Nanobody variants against the Tn916 excisionase

A leucine on a helix near the end of the target chain lies in the middle of this binding site, where the nanobody's CDR1 and CDR2 meet it. The target is the excisionase of transposon Tn916, from Eubacteriales.

Target sequence: MTDTTINEISTAPVCVNRKEFMKILGCGQYTADKIARQSGARVEIGRRVLIYMPKVNQYLSDVTNLK

Starting nanobody: QWQLVESGGGLVQAGGSLRLSCTASGFTSNIIVMGWYRQTAGNEREWVAFIYKGGATAYADSVKGRFTISRDNAKNTVYLQMNSLKPEDTAVYYCAAFRVSISGGDVTVYDYWGQGTPVTVSS

Co-folded model of the target and the binder:
């Protein structure tokens, strides 16, 4: 019970592609790309670009960094 | 401008449940995520949960499995279902919304906060 609860995000997709990231944010490609870069969540693996969602969550959740 | 109005807080026994609501006033074309934070006396606000405009959710480790965030897009309302409540969940709960704006090469994030709704979990 508690192990699954504590291990929350490890069972969900932690990386998404650019198209999925746009859907998550509900914004266009330009805005999504800027958020991915500014949050430090953008990961390049070969020719693929992935967005590491825990980093986006951290970027947005840390109110001291938004000011 | 924007208003976020929380409701649903109160006193509940440990093991019980509460459902918080947050209603946003105005249109949210640029709101990318809404969520919940909580704060106890003498401490900084602690992130609890997010729900992104596209529906994806995220939770702090301390509440995962017990709390569920959801959204009713027709009502511009976000809910936090809190189950299996513990005395440690006692806090003032704040609804937050984050709007993004792009100017030149940078994203600016604007934060919006509700007034807070107190939750007390008695043992």
């Amino acid at each position: 019970m508690t192990d699954t609860t504590i291990n929350e995000i490890s069972t969900a997709p932690v990386c998404v592609n650019r198209k999925e990231f746009m859907k998550i944010l509900g914004c266009g490609q330009y805005t999504a790309d800027k958020i991915a870069r500014q949050s430090g969540a953008r990961v390049e693996i070969g020719r693929r670009v992935l967005i590491y969602m825990p980093k986006v969550n951290q970027y947005l959740s840390d109110v001291t960094n938004l000011k | 401008q924007w208003q976020l109005v929380e409701s649903g807080g109160g006193l509940v026994q440990a093991g019980g449940s509460l459902r918080l609501s947050c209603t946003a006033s105005g249109f949210t074309s640029n709101i990318i995520v809404m969520g919940w934070y909580r704060q106890t006396a003498g401490n900084e606000r602690e992130w609890v949960a997010f729900i992104y405009k596209g529906g994806a959710t995220a939770y702090a480790d301390s509440v995962k499995g017990r709390f569920t965030i959801s959204r009713d897009n027709a009502k511009n309302t976000v809910y936090l279902q809190m189950n299996s409540l513990k005395p440690e969940d006692t806090a003032v709960y704040y609804c937050a919304a984050f709007r993004v704006s792009i100017s030149g090469g940078d994203v600016t994030v604007y934060d919006y906060w509700g007034q807070g709704t107190p939750v007390t979990v008695s043992s």

The structures, and every verdict on whether binding improves, declines or holds, come from computation and not from experiment. Residues are numbered sequentially along each chain, not by an antibody scheme. Each mutant is made from and compared with the baseline, the best design so far.

Q: The binder's Y52, in CDR2, rests against target I24, L25, M53 and L60 and hydrogen-bonds to N57. What does Y52→D do?

A: It is predicted to be very harmful, and no reliable binding arrangement emerges. A short, charged aspartate probably cannot cover this greasy patch as the ring does.

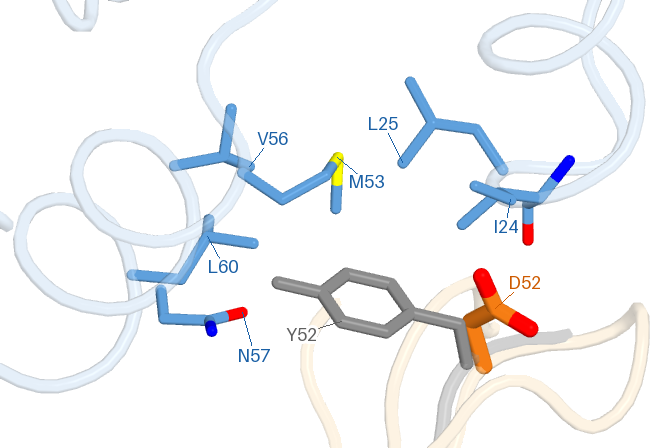
Y52→D laid onto the earlier design's pose, with the old side chain gray, the new one orange, and target I24, L25, M53, V56, N57 and L60 blue. Throughout, dashed lines are the polar contacts of just the one model drawn; the description keeps to bonds found in a majority of the models.

Q: Nearby in CDR2, F50 touches target N57, L60 and S61. How does F50→W fare?

A: This mutant is less likely to bind, by the model, and its placement is uncertain. The larger ring may not fit against the helix.

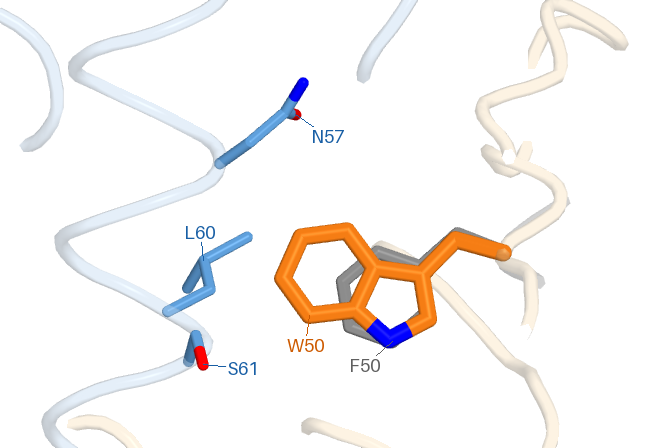
F50→W beside target N57, L60 and S61.

Q: The binder's Y59, in CDR2, only grazes target I9. What follows from Y59→F?

A: The replacement is predicted to be harmless, with no gain, so the baseline stays. Phenylalanine just brushes target S10, suggesting that the hydroxyl contributes little.

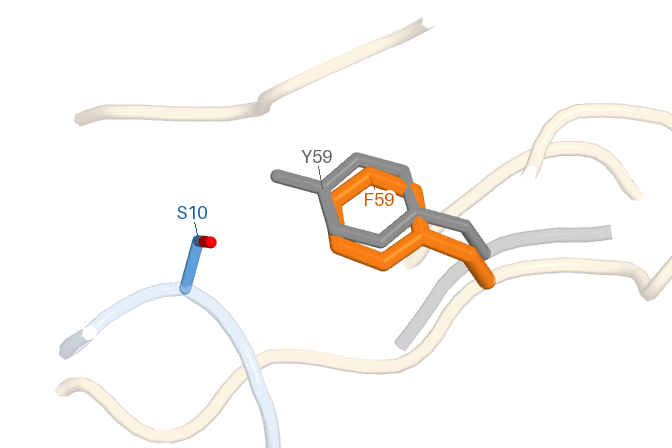
Y59→F near target S10.

Q: In CDR3, I102 lies against target Y30 and T31. What about I102→F?

A: It is expected to hurt. The model settles on no dependable complex, perhaps because a rigid ring is too bulky here.

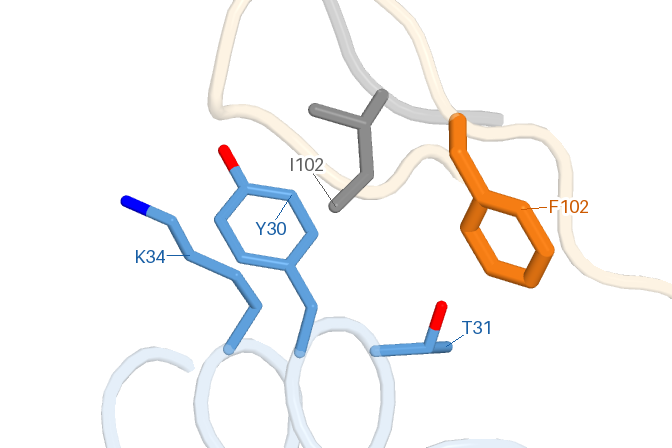
I102→F with target Y30, T31 and K34.

Q: V107, also in CDR3, contacts target K34 and I35, and its backbone hydrogen-bonds to Q38. What is the effect of V107→M?

A: The predicted effect is positive, and this mutant becomes the baseline. The nanobody shifts and the hydrogen bond drops out, but methionine packs against target K34, I35, Q38 and Y59. Its longer, flexible chain plausibly reaches nonpolar surface that valine cannot.

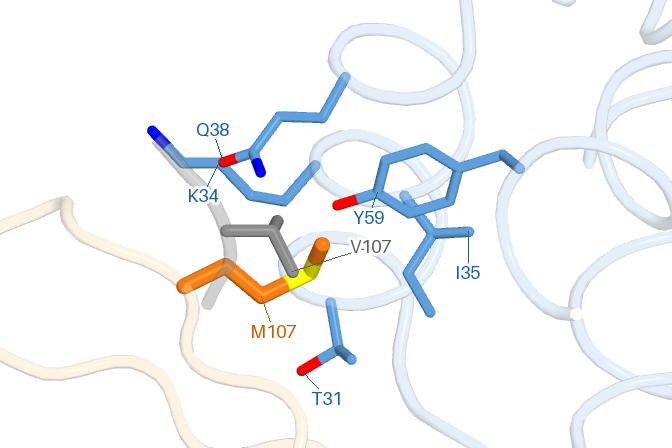
V107→M among target T31, K34, I35, Q38 and Y59.

Q: G54 in CDR2 shares a backbone-to-backbone hydrogen bond with target I24. What happens with G54→H?

A: It is expected to hurt badly, and no trustworthy pose is found. This close approach probably depends on glycine's small size or its unusual backbone angles.

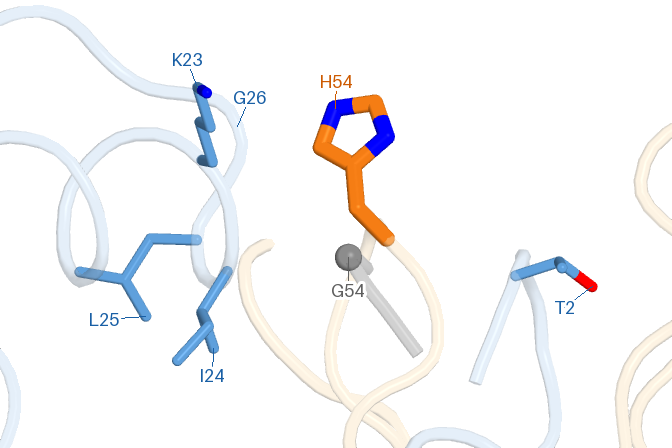
G54→H near target K23, I24, L25 and G26.

Q: The binder's M107 lies against target K34, I35, Q38 and Y59. How does M107→D compare?

A: The mutant is far less likely to bind, by the model, which cannot place it with confidence. Although the target's K34 is positive, this spot seems to call for nonpolar packing, which valine and methionine offer and aspartate does not.

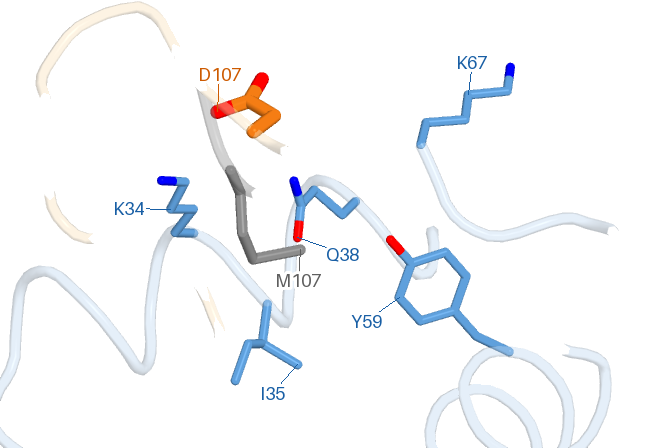
M107→D with target K34, I35, Q38, Y59 and K67.

Q: The binder's I102 now touches target Y30, T31 and K34. What does I102→E bring?

A: The predicted effect is negative. In a shifted pose, glutamate keeps target Y30 and hydrogen-bonds to T31 but leaves K34, while framework Y37 gains target T64. Taken with the phenylalanine result, this suggests a preference for a medium-sized aliphatic side chain.

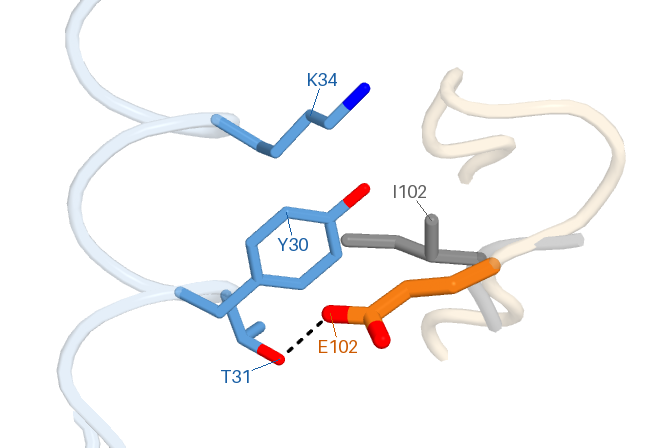
I102→E beside target Y30, T31 and K34.

Q: In this baseline, the binder's F50 covers target L60 and S61. What comes of F50→Q?

A: It is predicted to be harmful. Glutamine hydrogen-bonds to target N57 and the nanobody moves. CDR3 gains contacts with target Q38 and T64, but binder I32 loses target L25 and binder W47 loses target S61. Phenylalanine seems to suit this place in both size and greasiness.

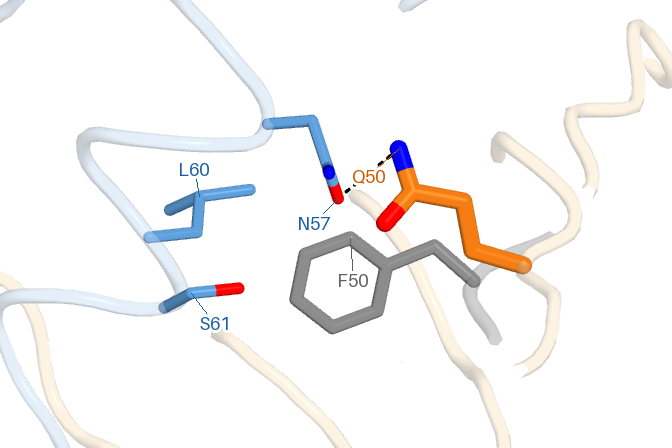
F50→Q with target N57, L60 and S61.

Q: The binder's Y59 now skims target N7. Does Y59→R matter?

A: The predicted effect is neutral, and the replacement is not kept. Arginine hardly reaches target T11. The pose shifts, bringing binder A56 and T57 to target A12, and T57 to target S10 as well, yet these added contacts give no evident benefit.

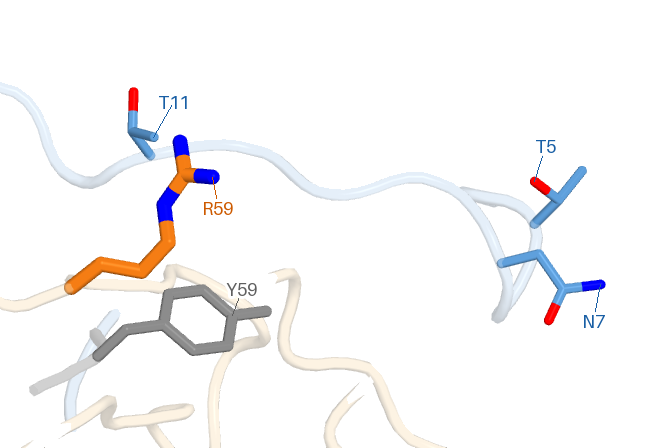
Y59→R near target T5, N7 and T11.

Q: A58 in CDR2 sits against target N57. How does A58→N turn out?

A: The predicted effect is strongly negative, with no convincing complex. There is probably room for a methyl group here and little more.

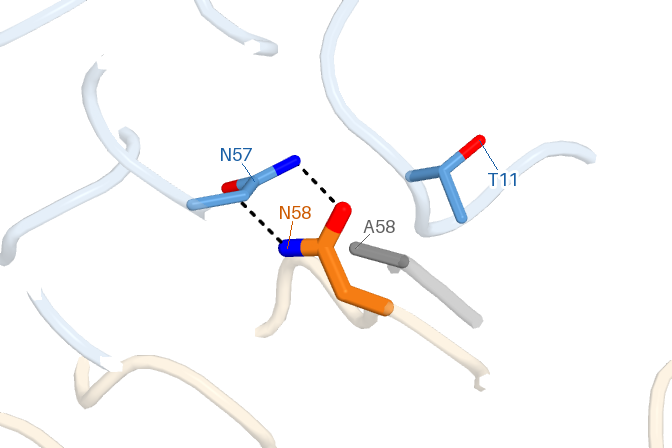
A58→N with target T11 and N57.

Q: K53 in CDR2 leans on target L25 and G26. What does K53→L change?

A: It is expected to hurt. The pose moves, and leucine retains only target G26. Lysine's long, unbranched chain may lie along this edge better than a branched one.

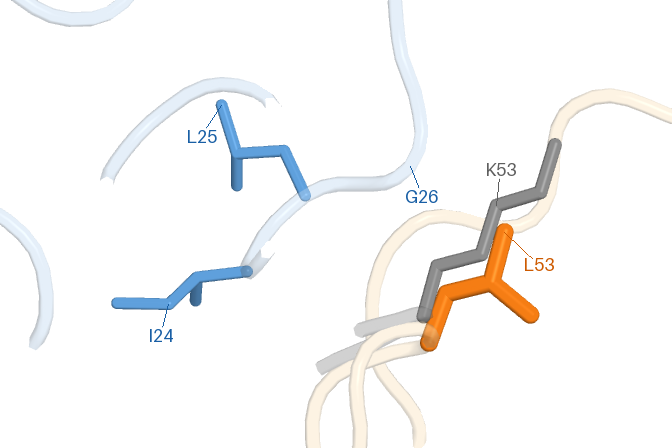
K53→L beside target I24, L25 and G26.

Q: A56 in CDR2 touches target I24. What is the result of A56→Y?

A: It is predicted to be helpful and joins M107 in the baseline. Tyrosine spans target I24 and M53. Binder Y52 gains target V56, while binder K53 lets go of target G26. The ring likely covers hydrophobic surface that alanine leaves open.

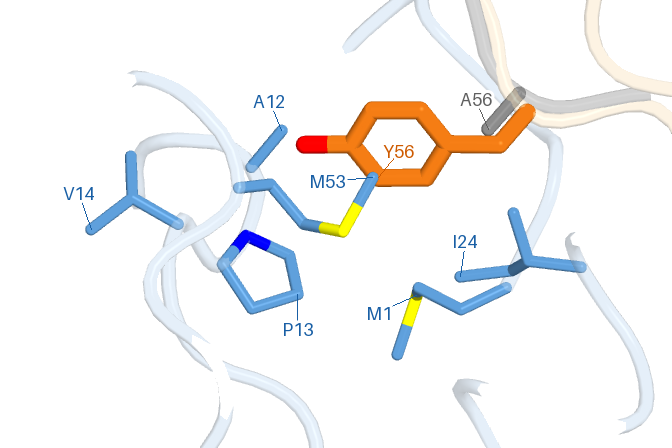
A56→Y among target A12, P13, V14, I24 and M53.

Q: With the binder's Y56 on target I24 and M53, what does Y56→N do?

A: The mutant is less likely to bind, by the model. Asparagine reaches only target I24. Binder K53 regains target G26, but binder F50 and Y52 lose target N57 and V56, respectively. This supports the idea that the ring's reach matters.

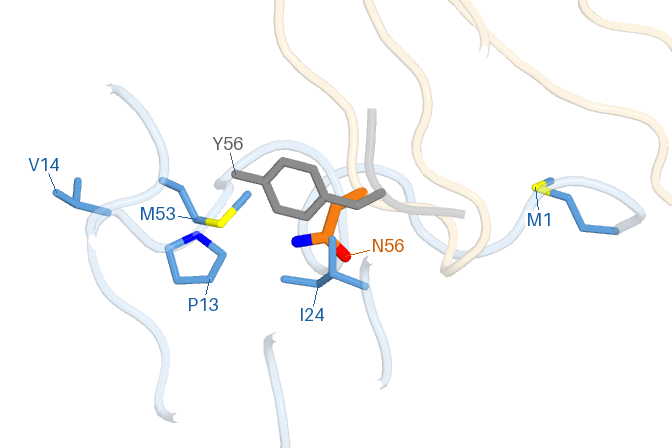
Y56→N with target P13, V14, I24 and M53.

Q: D111 in CDR3 forms a salt bridge with target K67. How does D111→A fare?

A: It is expected to help, and it is carried forward. Alanine nestles against target L66 and makes a backbone-to-backbone hydrogen bond with K67. Binder F98 gains target L60 and L66, and the backbone of binder M107 bonds to target Q38. Closer packing of the loop apparently outweighs a salt bridge, which is often worth little when exposed to water.

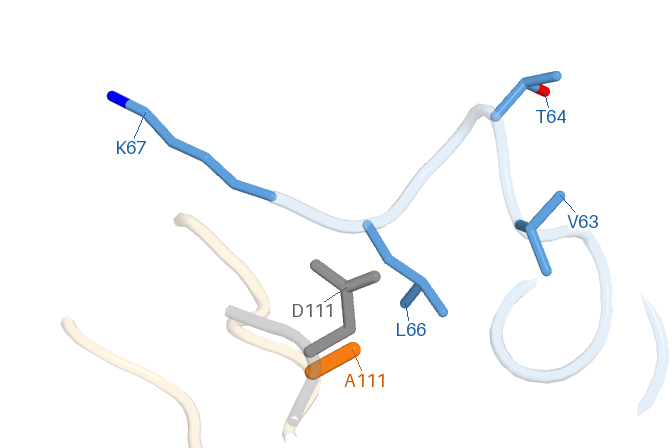
D111→A beside target V63, T64, L66 and K67.

Q: Its CDR3 neighbour Y110 lies along target K67. What about Y110→Q?

A: The replacement is predicted to be harmful. Glutamine scarcely meets target K67, so the flat ring probably makes a better platform for the lysine's hydrocarbon chain.

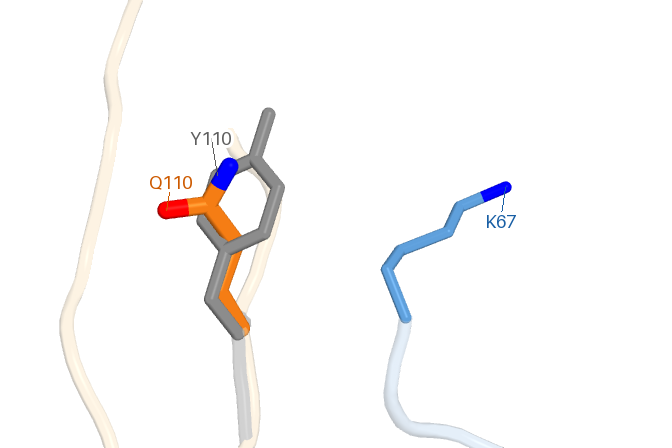
Y110→Q next to target K67.

The best design overall carries A56→Y, V107→M and D111→A. By the model, it is far more likely to bind than the start, and its interface is predicted with confidence.

Final nanobody: QWQLVESGGGLVQAGGSLRLSCTASGFTSNIIVMGWYRQTAGNEREWVAFIYKGGYTAYADSVKGRFTISRDNAKNTVYLQMNSLKPEDTAVYYCAAFRVSISGGDMTVYAYWGQGTPVTVSS

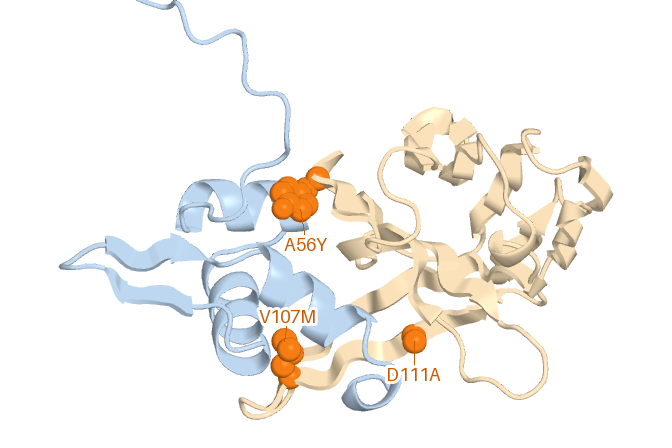
The whole final complex, with the target pale blue, the binder pale orange and the side chains that differ from the start as orange spheres.

The predictions favor an aromatic CDR2 face over the target's I24, L25, M53 and L60, with phenylalanine at binder position 50 and tyrosines at 52 and 56. Around these, they favor keeping G54 and A58 small and lysine over leucine at 53, while binder position 59 tolerates both replacements tried.

In CDR3, they favor isoleucine at 102 and methionine at 107 against the target helix that carries Y30, K34 and I35, and tyrosine at 110 with alanine at 111 against the target's L66 and K67. They argue against acidic side chains at binder positions 52, 102, 107 and 111, polar amides in place of the rings at 50, 56 and 110, and extra bulk at 50, 54, 58 and 102.